The starting design was a 125-residue nanobody (VHH) directed against the gammaproteobacterial UPF0250 protein CL799_03335. All structures and binding effects described here were predicted by computation, and none was measured.

Target sequence: MNKESLLEYPTEFPIKALGRKHPDFREHVLKVIAIHAQFDNENDVREQISSNGNFISVTVTFMAENQEQVDSIYQSLHEHELVLMVF

Starting nanobody: QVQLQESGGGLVQAGGSLRLSCAASGGTISSSNMGWFRQAPGKEREFVAASLRAVDGPYYADSVRGRFTISRDNAKNTVYLEMNSLKPEDTAVYYCAALTSRYGFAGDPSSYDFWGQGTQVTVSS

Folding the sequences together gives this model.
Amino acid sequence: MNKESLLEYPTEFPIKALGRKHPDFREHVLKVIAIHAQFDNENDVREQISSNGNFISVTVTFMAENQEQVDSIYQSLHEHELVLMVF
Amino acid sequence: QVQLQESGGGLVQAGGSLRLSCAASGGTISSSNMGWFRQAPGKEREFVAASLRAVDGPYYADSVRGRFTISRDNAKNTVYLEMNSLKPEDTAVYYCAALTSRYGFAGDPSSYDFWGQGTQVTVSS
């Protein structure tokens, strides 16, 4: 089920990028998303490292305007070499 | 309401440099994505560069990457576009714009809320 197709826009939308642990992963993910959306780097971003330390995820919550915007962010993140999955 | 005024345009030979300025009044730029766009005669307004609010990093159109540098000075409420290695294809009216809403793509002119009047840049061969 494509979760963005069920939403009434505008809506808060959490988007999560997962990759292998990399010192610049957060910065790369945030830059990709900041091109397409507005968010507060201090309050809207959450970072987690897997229990075995091999993976990192970055979640950004932004106010999504429409499905096209969300799809564009997914596509841009998937194209980044450091990103393994986007949720 | 934010008002934007560009300056620094002019005539320059190919290979030369210019620095454009965009002074803002009636509001601060520190909370906004700030962009530069350009429009050549008979063409659509196109994205040149943006200074993104959420991250420390610029975003450039492919055609100018490596040649142009966008920067901002929040204390002077001003955005700059340093243009180097200019080509005749860079000839256009250059516009400064502010994206102040919580929405929008930094490369899309329709996302920008406030616009300057433009400054002409002409690059001769």

Residues are numbered sequentially along each chain, not by an antibody scheme. The nanobody's CDR2 lay along a target helix, with Leu52, Val55 and Tyr59 covering the target's Leu30, Lys31, Ala34 and Ile35, while Arg53 and Ala54 hydrogen-bonded to the following loop. CDR3 met the target's Ile35, His36 and Gln38 and reached toward Pro10, Met63 and Glu65. Each round mutated the template, meaning the best nanobody so far, and was judged against it.

## Round 1: position 103

The predicted affinity of the Tyr103→Gly variant came out far behind the template. This CDR3 ring had rested against the target's Pro10, Met63 and Glu65, and without it no reliable pose emerged. Lost packing or added loop flexibility may have been too costly in this background.

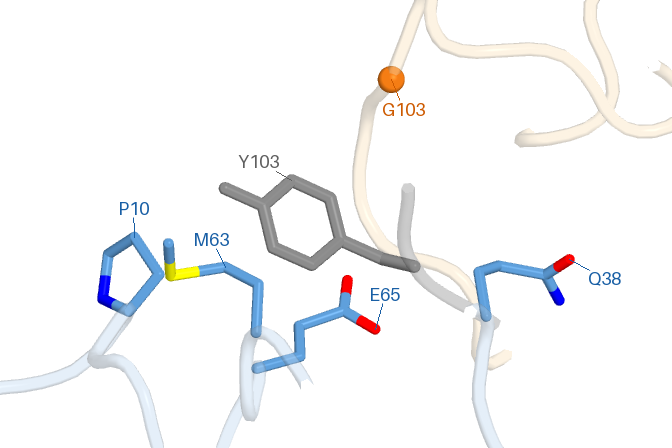
Tyr103→Gly (old side chain gray, new orange) is overlaid on the template's pose near target Pro10, Gln38, Met63 and Glu65 (blue). These views use one predicted model apiece and draw its polar contacts as dashes; the discussion ignores those that don't recur across predictions.

## Round 2: positions 52 and 99

With Leu52→Asp + Leu99→Gly, the modelled hold on the target loosened greatly, and the placement became uncertain. Leu52 had covered the target's Ala34 and Ile35, and Leu99 had touched its Gln38. A carboxylate probably suited that nonpolar patch poorly, although the two effects could not be separated.

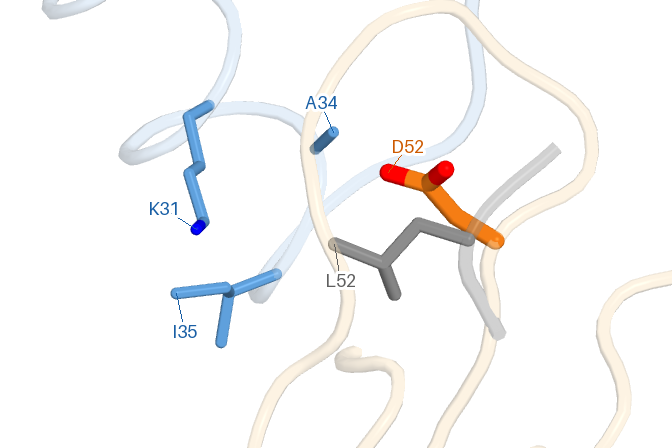
Leu52→Asp is overlaid on the template's pose beside target Lys31, Ala34 and Ile35.

## Round 3: position 57

Gly57→Asp was a predicted gain for binding and entered the template. Where glycine had made no steady contact, this CDR2 aspartate formed a salt bridge with the target's Lys31. That pairing apparently outweighed the like charge of nearby target Glu27. Meanwhile, the binder's Tyr103 left target Pro10 and Met63.

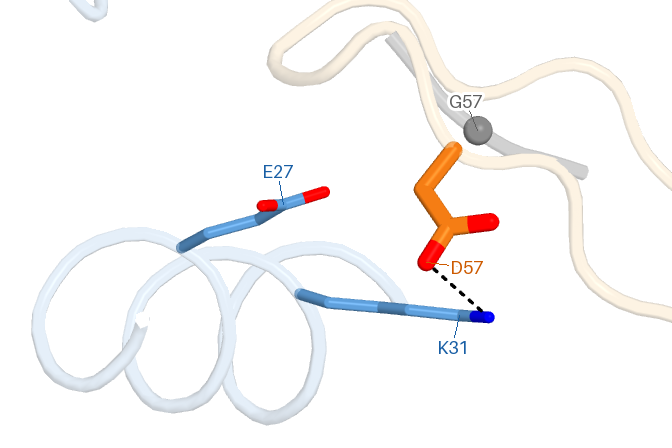
Gly57→Asp is shown with target Glu27 and Lys31.

## Round 4: position 101

In terms of predicted binding, Ser101→Pro was a large step backward. The serine had only grazed the target's Gln38, so lost contacts hardly explained why the variant could not be placed reliably. Proline may have forced CDR3 into an unsuitable shape.

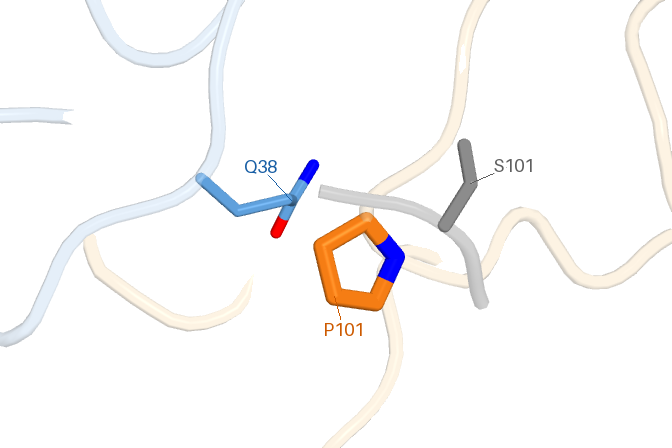
Ser101→Pro is overlaid on the template's pose near target Gln38.

## Round 5: position 99

The Leu99→Met variant came out ahead in computed affinity and became the template. Leucine had by now only brushed the target's Gln38, and methionine made no steady contact, leaving the gain without a direct explanation. The effect may have come through CDR3, whose Tyr103 shifted from target Glu65 to Gln38.

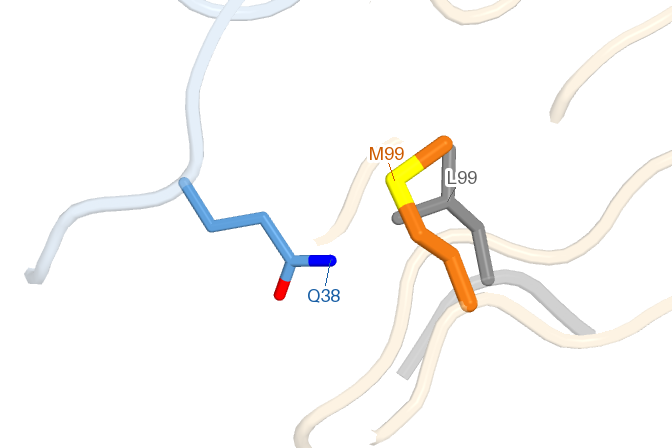
Leu99→Met is shown near target Gln38.

## Round 6: position 58

With Pro58→Lys present, the predicted grip weakened sharply, and no dependable pose remained. The proline's backbone had hydrogen-bonded to the target's Lys31. Lysine could in principle do likewise, so the cause may have been a less rigid CDR2 or a positive charge close to Lys31.

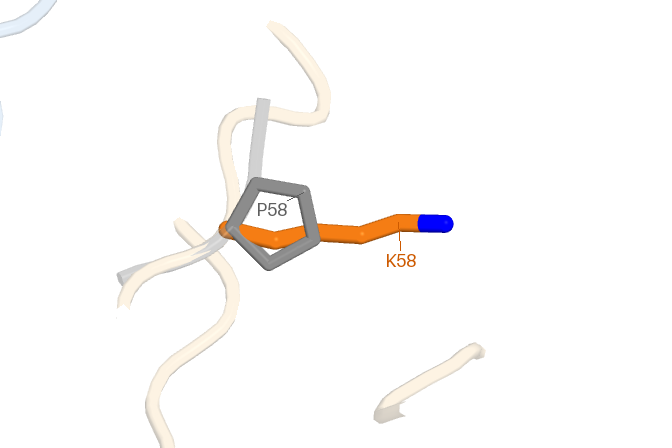
Pro58→Lys is overlaid on the template's pose, with no target residue close enough to be drawn.

## Round 7: position 33

Asn33→Gly was a large predicted loss for binding. This CDR1 asparagine had only lightly touched the target's Ala34 and Gln38, yet its removal left the complex ill defined. It may have supported the neighbouring binding loops.

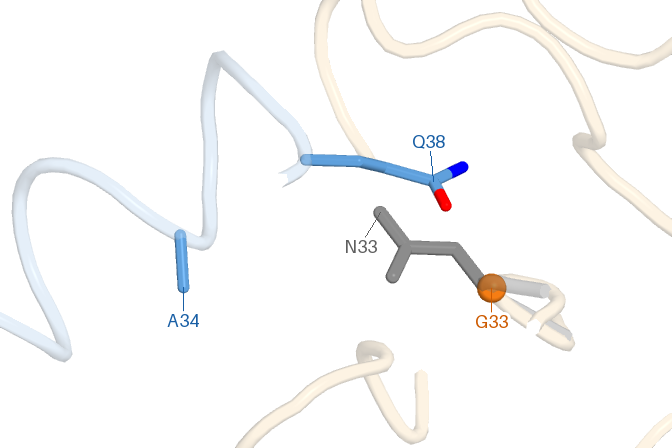
Asn33→Gly is overlaid on the template's pose beside target Ala34 and Gln38.

## Round 8: positions 57 and 58

For modelled binding, Asp57→Gly + Pro58→Arg was a major setback, with no trustworthy pose. Both original residues had engaged the target's Lys31. The pair removed the salt-bridging acid and again exchanged proline for a cation, and either change could have contributed.

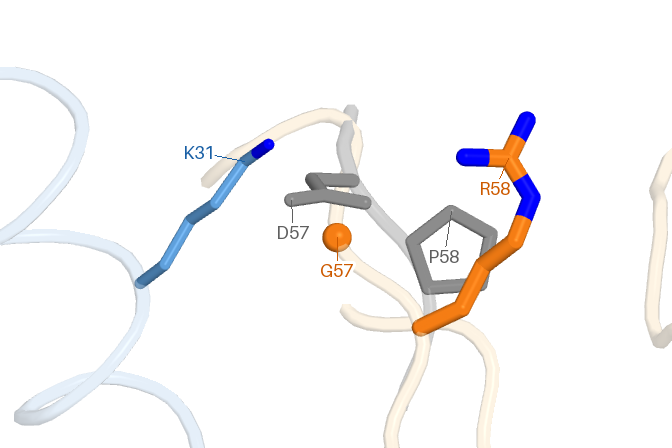
Asp57→Gly + Pro58→Arg is shown with target Lys31.

## Round 9: positions 54 and 105

The predicted affinity of Ala54→Ser + Phe105→Tyr exceeded the template's, and both mutations were carried forward. Ser54 kept alanine's contact with the target's Phe39 and added a hydrogen bond to its backbone, though the bond to target Asn41 lapsed. Tyr105 lay against target Ile35 and His36 as phenylalanine had. This round alone could not apportion the credit.

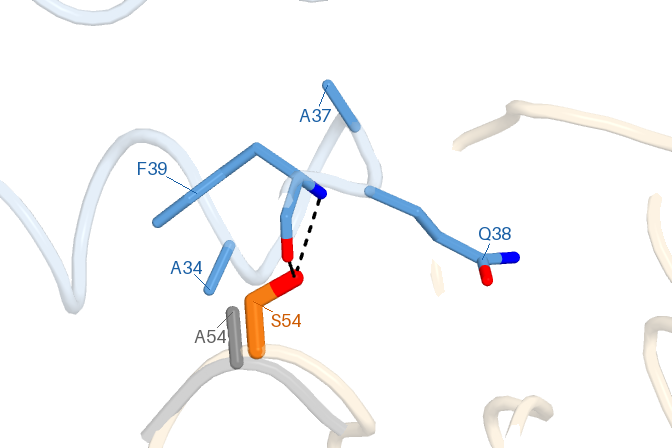
Ala54→Ser is shown with target Ala34, Ala37, Gln38 and Phe39.

## Round 10: positions 52 and 59

Under Leu52→Val + Tyr59→Pro, the computed hold slackened drastically, and the nanobody found no convincing position. Leu52 had spanned the target's Lys31, Ala34 and Ile35, with Tyr59 also against Ile35. Valine's shorter reach, the missing ring or backbone strain from proline could each have disturbed this cover.

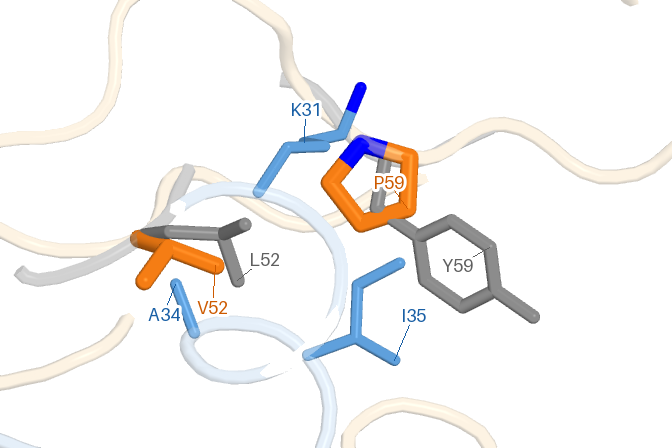
Leu52→Val + Tyr59→Pro is overlaid on the template's pose beside target Lys31, Ala34 and Ile35.

## Round 11: position 105

Tyr105→Phe was predicted to be binding-neutral, and the template kept tyrosine. Either ring rested against the target's Ile35 and His36, so the hydroxyl seemed dispensable. This pointed to Ser54 as the likelier source of the gain in round 9.

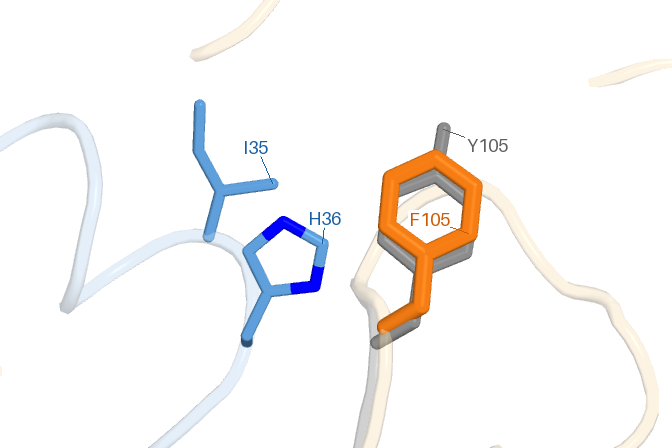
Tyr105→Phe is shown with target Ile35 and His36.

## Round 12: position 59

In predicted binding, Tyr59→Asp fell far below the template, and its pose was unresolved. A broad ring against the target's Ile35 had given way to a short, charged group, presumably a poor partner for a hydrocarbon side chain.

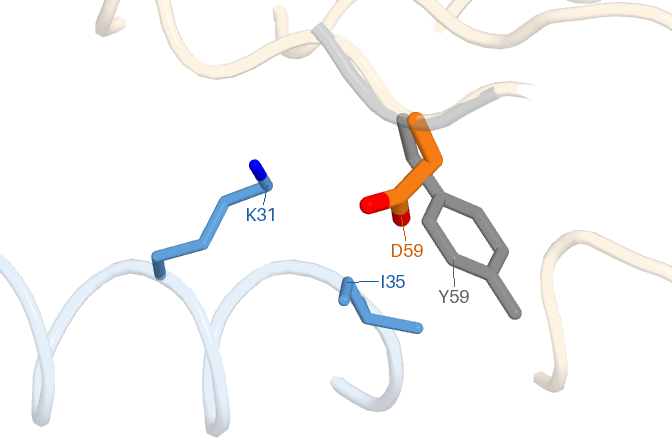
Tyr59→Asp is overlaid on the template's pose beside target Lys31 and Ile35.

## Round 13: positions 59 and 105

The modelled affinity of Tyr59→Val + Tyr105→Asp trailed the template by a wide margin. Val59 still reached the target's Ile35, but Asp105 scarcely met Ile35 and His36, and the binder's Leu52 lost target Lys31 and Ile35. New CDR3 contacts elsewhere apparently could not compensate for removing both rings.

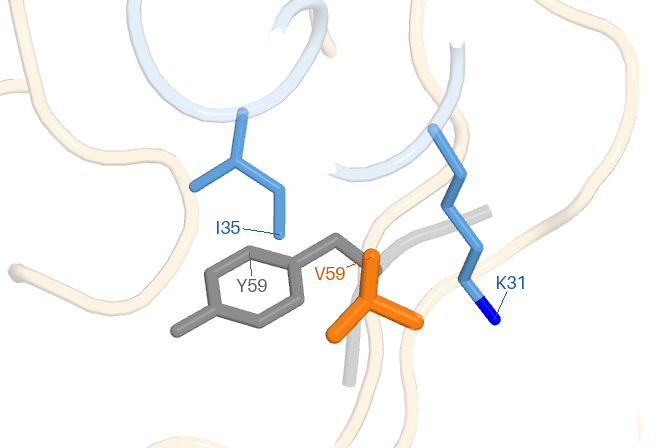
Tyr59→Val is shown with target Lys31 and Ile35.

## Round 14: positions 54 and 57

Given Ser54→Asn + Asp57→Ser, the hold was predicted to loosen. Asn54 kept serine's bond to the target's Phe39 and added bonds to Asn41, while Ser57 offered target Lys31 a hydrogen bond in place of the salt bridge. The binder's Leu52 again slipped from target Lys31 and Ile35. The extra polar contacts seemed insufficient to offset these losses.

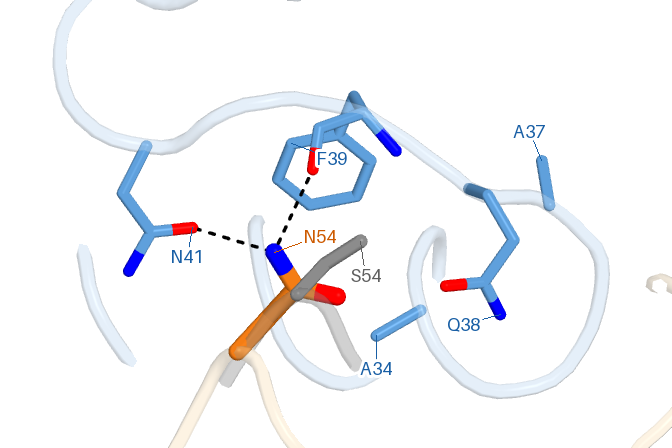
Ser54→Asn is shown with target Ala34, Ala37, Gln38, Phe39 and Asn41.

## Round 15: positions 58 and 59

Pro58→Lys + Tyr59→Arg was a heavy loss for computed binding and yielded no credible pose. Two flexible cations replaced residues that had held the target's Lys31 and Ile35. Lys58 had already been very costly alone, so arginine's share was unknown.

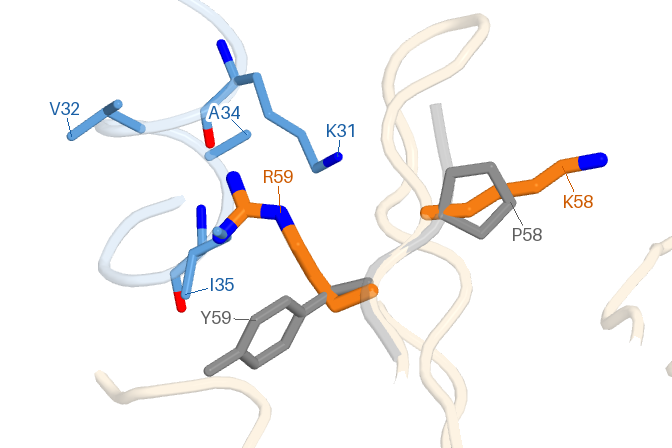
Pro58→Lys + Tyr59→Arg is overlaid on the template's pose beside target Lys31, Val32, Ala34 and Ile35.

## Round 16: positions 53 and 103

In terms of predicted binding, Arg53→Trp + Tyr103→Gly was an improvement, and both mutations were kept. Tryptophan gave up arginine's hydrogen bond to the target's Phe39 backbone but spread across Gln38, Phe39 and Asp40. Gly103 lost tyrosine's packing against target Gln38 and Glu65, while the binder's Asn33 and Met99 gained contacts with Gln38. Unlike in round 1, glycine was tolerated, perhaps because CDR2 now anchored the complex better, though neither mutation was tested alone in this template.

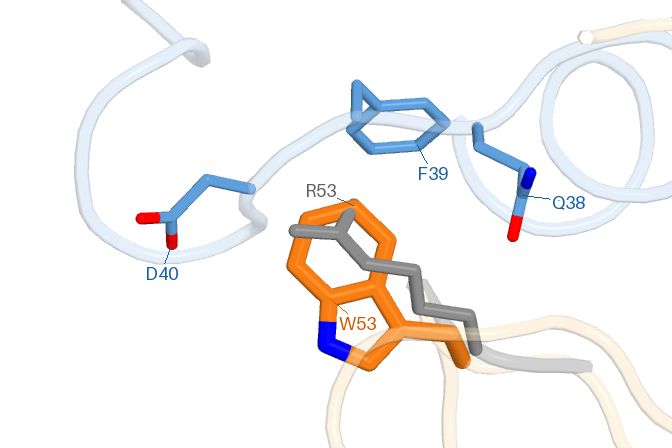
Arg53→Trp is shown with target Gln38, Phe39 and Asp40.

## The resulting design

The best design carried Arg53→Trp + Ala54→Ser + Gly57→Asp + Leu99→Met + Tyr103→Gly + Phe105→Tyr. Its interface was modelled with confidence, and its predicted binding far surpassed that of the starting design.

Final nanobody: QVQLQESGGGLVQAGGSLRLSCAASGGTISSSNMGWFRQAPGKEREFVAASLWSVDDPYYADSVRGRFTISRDNAKNTVYLEMNSLKPEDTAVYYCAAMTSRGGYAGDPSSYDFWGQGTQVTVSS

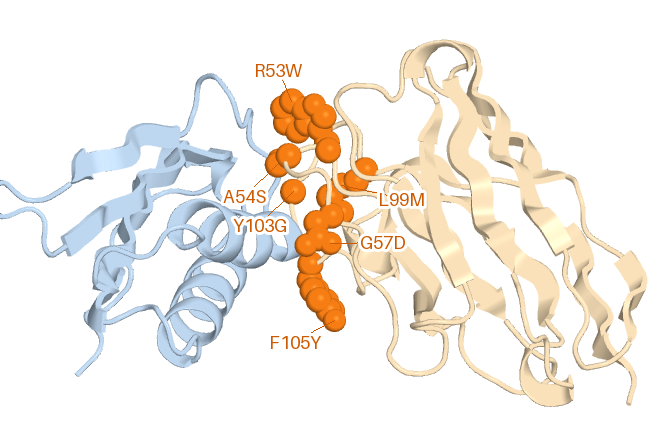
The final complex is shown with the target pale blue, the binder pale orange and the side chains that differ from the start as orange spheres.

The predictions favored nonpolar cover over the target helix from Leu30 to His36, supplied by the binder's Leu52, Val55, Tyr59 and either aromatic ring at 105. The target's Lys31 was best met by an acid at binder position 57, with Pro58 beside it. Along the target loop from Gln38 to Asn41, the preferred binder combination was a broad ring at 53 and a small hydroxyl side chain at 54, with Asn33, Met99 and Arg102 hydrogen-bonding to target Gln38.

The predictions disfavored variants that placed acids or smaller side chains against the target's Ala34 and Ile35, cations at binder position 58, proline at 101 or glycine at 33. The need for a ring at binder position 103 depended on the rest of the interface.